# Mutating an antibody Fv against a Desulfobacula phenolica DNA methylase

The target was a DNA methylase from Desulfobacula phenolica, possibly just one domain of the protein.

Target sequence: MIGMRGKTLKEKYHLYLDDMDKVISECYRILKPERFCTIIIGTNDSQLSKALKIPRNEVSGLNEIIKKIGLSKGFSHVRSLPRQIVGMANTMRQEYIVILQKKNGEK

Its site was mostly helical, with loops at the edges. The binder was an antibody Fv of 228 residues, numbered here sequentially along each chain.

Starting VH and VL: VH: EVQLVESGGGLVQPGGSLRLSCAASGFKSLVNYIHWVRQAPGKGLEWLGEILPVAGTADYADSVKGRFTISADTSKNTAYLQMNSLRAEDTAVYYCARLKFIPDPDEEDYWGQGTLVTVSS VL: DIQMTQSPSSLSASVGDRVTITCRASQDIDDYLAWYQQKPGKAPKLLIYSASSLYSGVPSRFSGSGSGTDFTLTISSLQPEDFATYYCQQSYSDPWTFGQGTKVEIK

Folding the sequences together gives this model.
Amino acid sequence: MIGMRGKTLKEKYHLYLDDMDKVISECYRILKPERFCTIIIGTNDSQLSKALKIPRNEVSGLNEIIKKIGLSKGFSHVRSLPRQIVGMANTMRQEYIVILQKKNGEK
Amino acid sequence: EVQLVESGGGLVQPGGSLRLSCAASGFKSLVNYIHWVRQAPGKGLEWLGEILPVAGTADYADSVKGRFTISADTSKNTAYLQMNSLRAEDTAVYYCARLKFIPDPDEEDYWGQGTLVTVSS
Amino acid sequence: DIQMTQSPSSLSASVGDRVTITCRASQDIDDYLAWYQQKPGKAPKLLIYSASSLYSGVPSRFSGSGSGTDFTLTISSLQPEDFATYYCQQSYSDPWTFGQGTKVEIK
């Protein structure tokens, strides 16, 4: 979910990604090998389309972005478990459980 | 040390194409927007567009929309500016920059040195 | 698009002078305003962000003020290294736009 810092939707999105990048980096640094980092993240293609000013069919969900951030820090992706919840005004919202693992090196 | 290095500038004829590269080193640019800004000789700064590498999404100034494309290759930590249908008024020094809404003391704003593109017959 | 208009386009001043540069936005941009300094042959250098926040390493003689549509950059006591061109830039909405610049020259 886009965070509370910033005033415009675009700024909130940028600051949220900056914050998540730092959090995931610190999780990787302190996590012992073979342990898991589990992130629950909501995604809304309409909100992201508006924030990024791109067509909905070109939107990558926040779950995919968080996964890519995790991979860039050295995590392995175990799986993403989808969940659908009913949002405000009876809209369907997609939630994901993104599971990352700090492996004990390659091989 | 953090660096942004532009390359690919040169002389090109009107109607031609050119691809500029912006290679980042000393940081990962996945969540950092990379901006392209140009400056015609003796003129001011003009924002051209931006890309968020992790999402692959780009936005453009109206003056270049449809002719320029911004892309990123996250495996090479590099952003690109593809310029098509070049015109004489596209002659400028082209900068790439990592710019933030709120500069972080540990992650400062950075500009490349610029690369000159000359469009002339 | 939000148009940014700087005033004056150029000025001549002596070392020690107080210099004031103004920037007007064509619509309300809250405090989403940055000031840049540029010397010939160099990339721009950030001075002020969020209208009034001094960027790290920038001398305290630089200050910014304003919100909404009218903004001011002030140099309280001009130094020899301050002769440059100054740009304001809005980040309130895409496309980001710069003012046309203000050249500060030695009298």

On the target, a loop from R5 to T8 led into a helix bearing K10, E11, Y13, H14, L15, L17, D18 and D21. Helical A51 and L52, loop residues K53 and I54, and a helical stretch with I65, K68, I69 and S72 completed the site.

Every structure and binding effect below came from computation, and none was measured. Each mutant was built on and compared with the baseline, the best design up to that point.

## VH D104L + VL D31S

The mutant VH D104L + VL D31S was classified as affinity-reducing in the prediction. VH D104, in CDR-H3, had formed a salt bridge with target K22, whereas the leucine lay against target L15. In CDR-L1, the serine gave up the salt bridge from VL D31 to target K7. VH D106 took over K22, but VH K100 lost its bridge to target D18. The added nonpolar contact apparently did not repay the lost charge pairing.

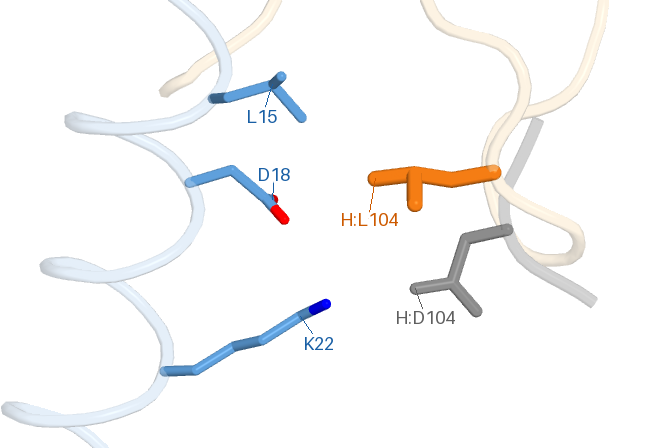
VH D104L is shown near target L15, D18 and K22, with the old side chain gray, the new one orange and target residues blue. Here and below, any dashes link polar atoms that lie close in one sampled model; the description keeps to bonds found in a majority of the models.

## VH K100L + F101Q

With VH K100L + F101Q, the binder was predicted to bind far less avidly than the baseline. In CDR-H3, K100 had paired with target D18, and the F101 ring had rested against target E11 and H14. The leucine only grazed target H14, and the glutamine scarcely reached target K10 and E11. A charge pair and a broad aromatic surface disappeared together, so either could have driven the loss.

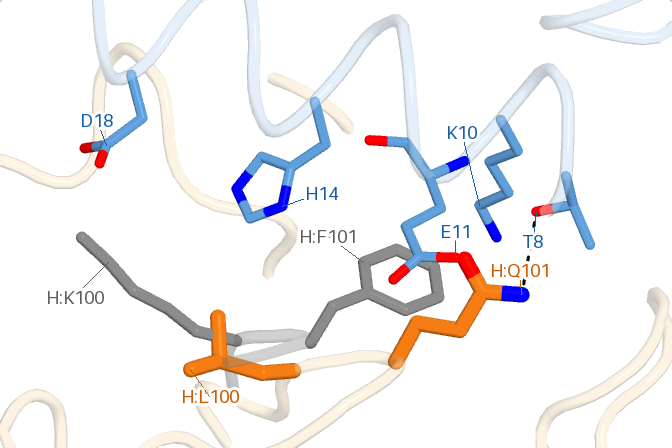
VH K100L + F101Q is shown with target T8, K10, E11, H14 and D18.

## VH I102T + P103R

The computed outcome of VH I102T + P103R was an improvement in target engagement, and this mutant became the baseline. In CDR-H3, I102 had contacted target L15, while the smaller threonine reached E11 and H14 as well. P103 had made no lasting contact. The arginine formed a salt bridge and a backbone hydrogen bond with target E11 and lay along target K7, despite their shared positive charge.

The new hold on E11 was a plausible source of the gain, though removing a proline could also have reshaped the loop. The bridge from VH K100 to target D18 vanished, showing that a better design could do without it.

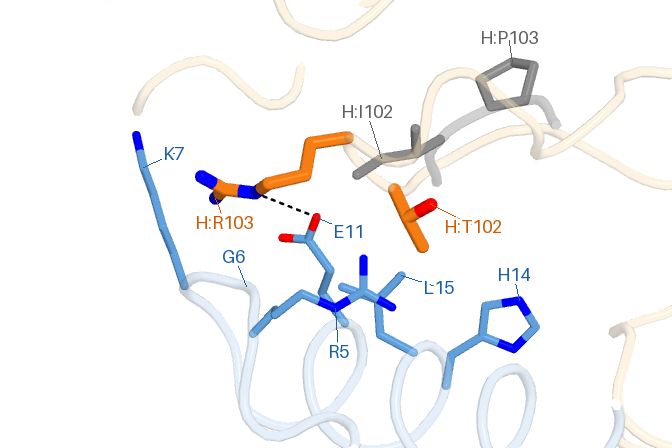
VH I102T + P103R is shown with target R5, G6, K7, E11, H14 and L15.

## VH L52Y + VL W96Y

For VH L52Y + VL W96Y, computed binding was essentially unaltered, and the baseline stayed. VH L52, in CDR-H2, had only brushed target Y13, L17 and L52. The longer tyrosine settled against the two leucines and hydrogen-bonded to target H14. In CDR-L3, VL Y96 hydrogen-bonded to target K10, which the tryptophan had hardly met. Losses elsewhere, including the contacts of VH V31 and T102 with target H14, may have offset these gains.

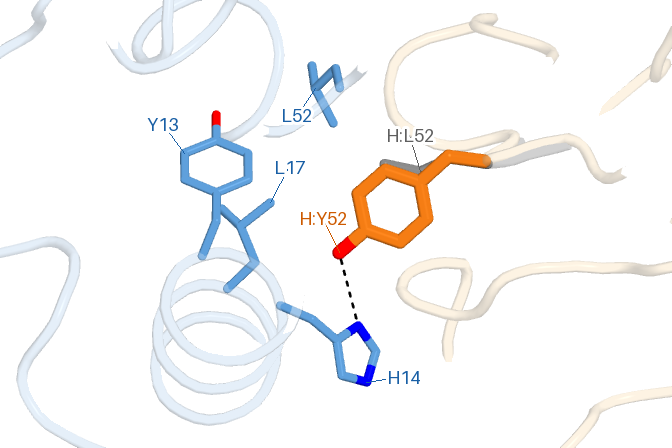
VH L52Y is shown among target Y13, H14, L17 and L52.

## VH L52Y + VL D30E

The binder bearing VH L52Y + VL D30E was modelled to engage the target about as tightly as the baseline, and was not kept. The tyrosine again reached target H14 and L17. In CDR-L1, glutamate preserved the charge of VL D30 but lost its salt bridge to target K7, illustrating that a charge pair also depends on geometry. VH V54 lost a backbone hydrogen bond to target K68 as well, so gains and losses may have cancelled.

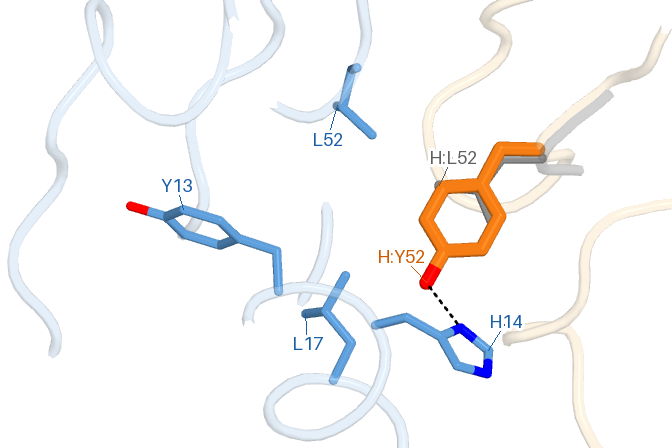
VH L52Y, from the mutant also carrying VL D30E, is shown with target Y13, H14, L17 and L52.

## VH L52I + T57R

VH L52I + T57R was expected to lower affinity, so the baseline stood. The isoleucine leaned on target Y13. Further along CDR-H2, the arginine abandoned the threonine's contact with target I54 for a salt bridge with target E58, while VL D31 lost its bridge to target K7. An exposed salt bridge often yields little because water already solvates both charges, and this one may not have covered the losses.

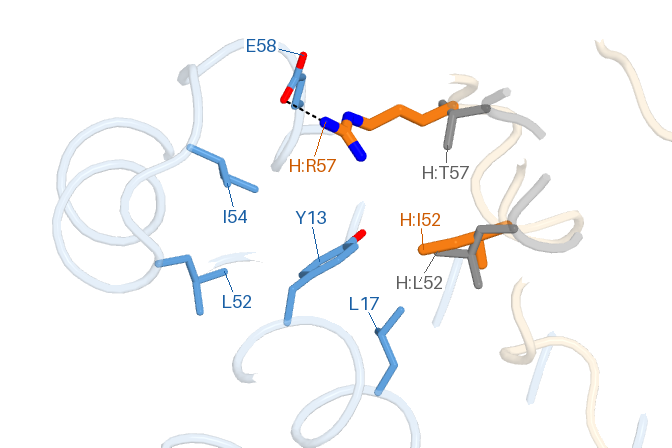
VH L52I + T57R is shown with target Y13, L17, L52, I54 and E58.

## VH T102L + VL W96E

The prediction classed VH T102L + VL W96E as affinity-reducing. The leucine kept the threonine's contacts with target H14 and L15 but not E11. VL E96 gained a salt bridge to target K10, which was already paired with VH E50 and VL D94, so another acid may have added little. Meanwhile VH R103 lost its contact with target K7 and its backbone hydrogen bond to E11, perhaps because its bulkier neighbor shifted the loop.

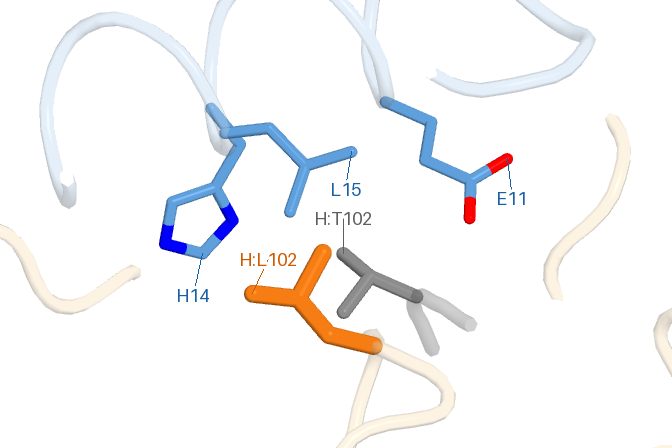
VH T102L is shown beside target E11, H14 and L15.

## VH V31I + N32G + F101L + VL D94L

The binder with VH V31I + N32G + F101L + VL D94L was predicted to bind much less avidly than the baseline. In CDR-H1, the isoleucine retained the valine's contacts with target L17, D21 and I69 but lost its backbone hydrogen bond to H14. The glycine, like the asparagine, only skimmed H14.

VH L101 held target H14 but released K10 and E11, and VL L94 gave up the aspartate's salt bridge to K10 and contact with K53. The weakened hold around target K10 was a likely cause, although no mutation was isolated.

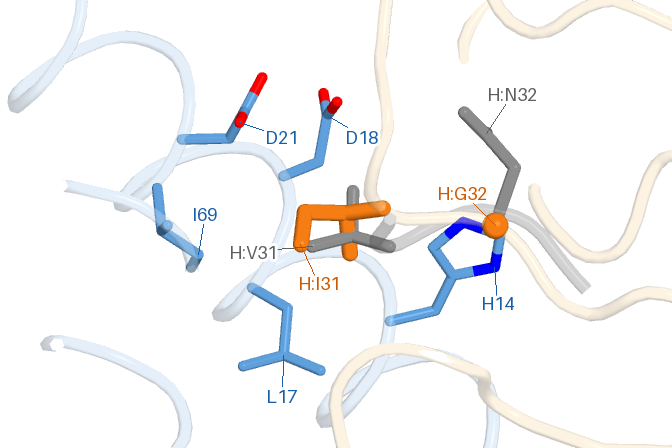
VH V31I + N32G is shown with target H14, L17, D18, D21 and I69.

## VH L52D + A55D

The predicted outcome of VH L52D + A55D was a large loss, and no reliable bound arrangement emerged. In the baseline, these CDR-H2 side chains had sat loosely beside target Y13, L17, L52 and I65. Burying carboxylates against such a hydrophobic patch would cost them their water without supplying a partner charge, though there were no dependable contacts to confirm this explanation.

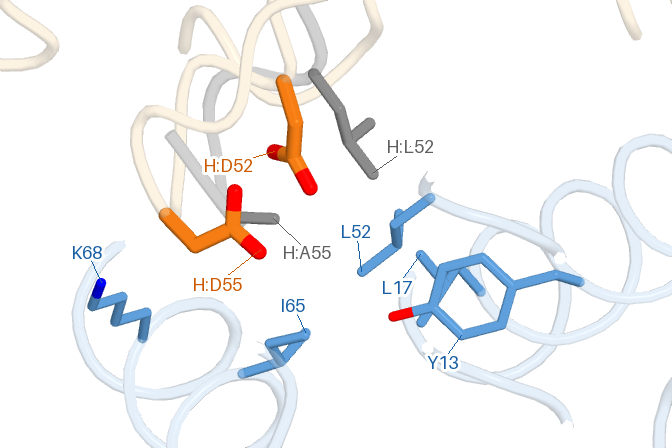
VH L52D + A55D is overlaid on the baseline's pose, with target Y13, L17, L52, I65 and K68.

## VH T57S + A58R + D59Q + VL D30E

Tighter binding was computed for VH T57S + A58R + D59Q + VL D30E, and all four mutations passed into the new baseline. In CDR-H2, the serine kept the threonine's contact with target I54 and added target L52. VH D59 had hardly reached target K53, whereas the glutamine lay against it and hydrogen-bonded to its backbone, something an amide donor can do with a carbonyl.

VH position 58 made no persistent contact before or after, and both VL E30 and D31 ended up without salt bridges to target K7. A closer fit along target L52 to I54 therefore seemed the likeliest explanation.

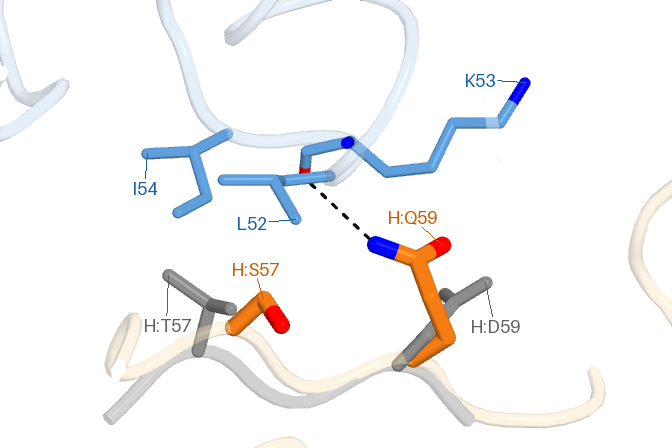
VH T57S + D59Q is shown against target L52, K53 and I54.

## VH Y33F + VL Y92F

The binder bearing VH Y33F + VL Y92F engaged the target about as tightly as the baseline in the model, and was not carried forward. Each mutation removed only a hydroxyl. VH F33 still lay against target K10 and H14, and VL F92, in CDR-L3, still met target T8. The rings, rather than their hydroxyls, seemed to do the work.

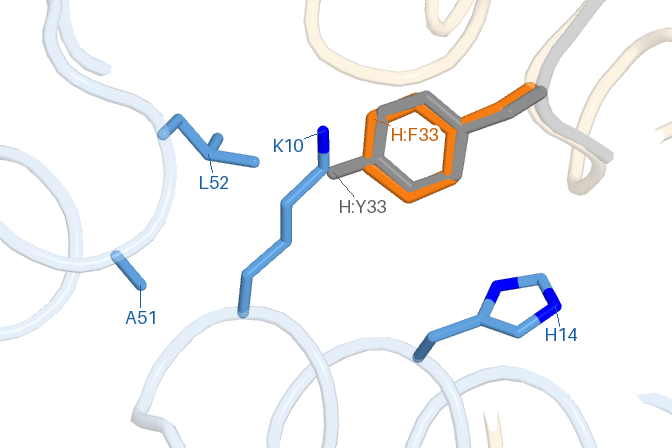
VH Y33F is shown with target K10, H14, A51 and L52.

## VH Y33T + E50F + L52D + R103Y

VH Y33T + E50F + L52D + R103Y was expected to lower affinity sharply, and the complex could not be modelled with confidence. The mutations removed the ring against target K10 and H14, the acid paired with K10, and the arginine that gripped E11 and the G6 backbone. They also placed an aspartate beside the target's hydrophobic patch again. Any of these could have contributed.

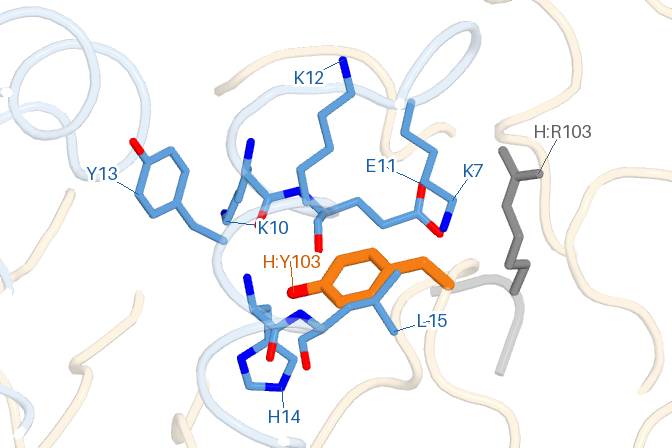
VH R103Y is overlaid on the baseline's pose, with target K7 and the stretch from K10 to L15.

## VH V31K + F101D

The mutant VH V31K + F101D was predicted to be strongly affinity-reducing. The lysine formed a salt bridge with target D18 and still touched D21, but lost the valine's contact with I69. The aspartate hydrogen-bonded to target H14 in place of a ring that had covered K10, E11 and H14, and brought negative charge to the surface near E11. The new polar bonds were apparently poor substitutes for nonpolar packing.

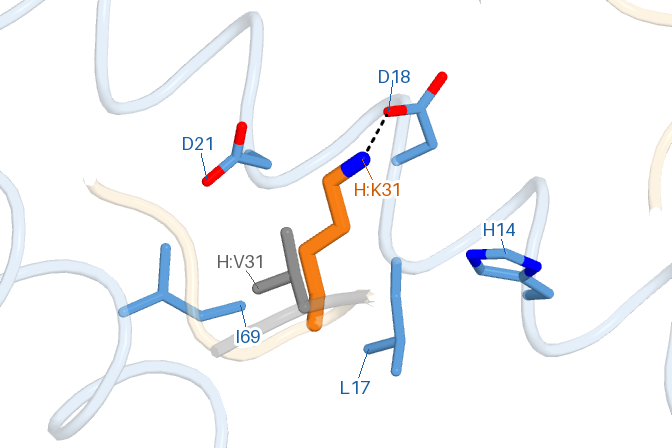
VH V31K is shown with target H14, L17, D18, D21 and I69.

## VH S29T + L52Y

With VH S29T + L52Y, the binder was predicted to bind more avidly than the baseline, and it became the new one. The tyrosine turned light contacts with target L17 and L52 into firm ones and hydrogen-bonded to H14. VH position 29, in CDR-H1, had no stable target contact as either serine or threonine.

Unlike in the earlier, neutral L52Y mutants, no contacts were lost elsewhere. The remodelled CDR-H2 may have accommodated the ring better, or T29 may have helped indirectly.

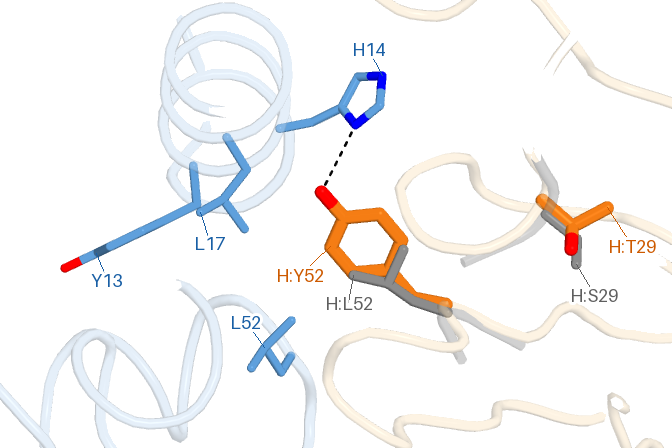
VH S29T + L52Y is shown with target Y13, H14, L17 and L52.

## VH V31T + Y33L + F101L + VL Y32H

The modelled outcome of VH V31T + Y33L + F101L + VL Y32H was a loss of engagement. VH T31 loosened the valine's contact with target D21 and I69, and VH L33 kept K10 but lost H14. VH L101 preserved the phenylalanine's partners this time.

In CDR-L1, VL Y32 had hydrogen-bonded to the backbone of target G6, K7 and T8 and to E11, while also packing against this corner. The shorter histidine retained only the G6 bond and T8 contact. VH R103 lost part of its grip too, suggesting that the tyrosine had helped organize this region.

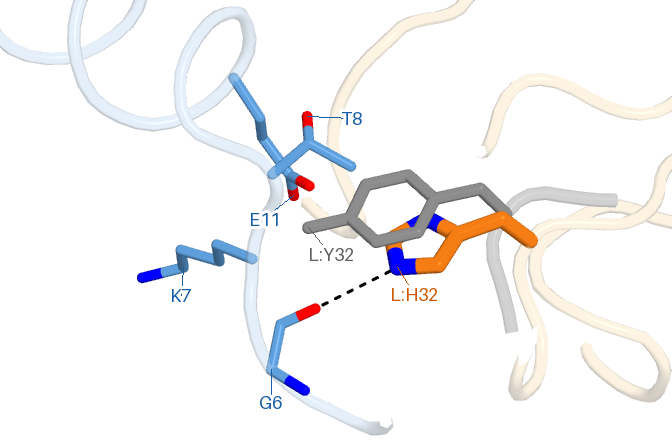
VL Y32H is shown with target G6, K7, T8 and E11.

## The final design and what the target favored

The best design carried VH S29T + L52Y + T57S + A58R + D59Q + I102T + P103R and VL D30E. It was predicted to bind far better than the start, with a confidently modelled interface.

Final VH and VL: VH: EVQLVESGGGLVQPGGSLRLSCAASGFKTLVNYIHWVRQAPGKGLEWLGEIYPVAGSRQYADSVKGRFTISADTSKNTAYLQMNSLRAEDTAVYYCARLKFTRDPDEEDYWGQGTLVTVSS VL: DIQMTQSPSSLSASVGDRVTITCRASQDIEDYLAWYQQKPGKAPKLLIYSASSLYSGVPSRFSGSGSGTDFTLTISSLQPEDFATYYCQQSYSDPWTFGQGTKVEIK

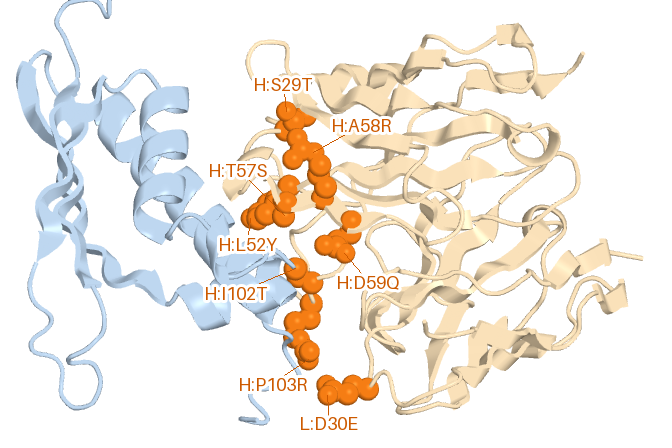
The final complex is shown with the target pale blue, the binder pale orange and side chains differing from the start as orange spheres.

Because mutations always came in groups, the preferences at single positions were inferences. Around target K10, E11 and H14, the predictions favored aromatic rings at VH 33 and 101, with the acids VH E50 and VL D94 pairing with K10. They favored VH R103 and VL Y32 holding E11 and the neighboring loop, and a small threonine at VH 102 beside target L15.

On the hydrophobic side, they favored valines at VH 31 and 54 against target I69 and I65. Tyrosine at VH 52, linking target H14, L17 and L52, suited the design with VH S57 and Q59 along target L52 to I54.

The predictions argued against acids at VH 52 and 55, against replacing the rings at VH 33 and 101 with nonaromatic side chains, and against shortening VL Y32. They also disfavored giving up close packing for a new salt bridge.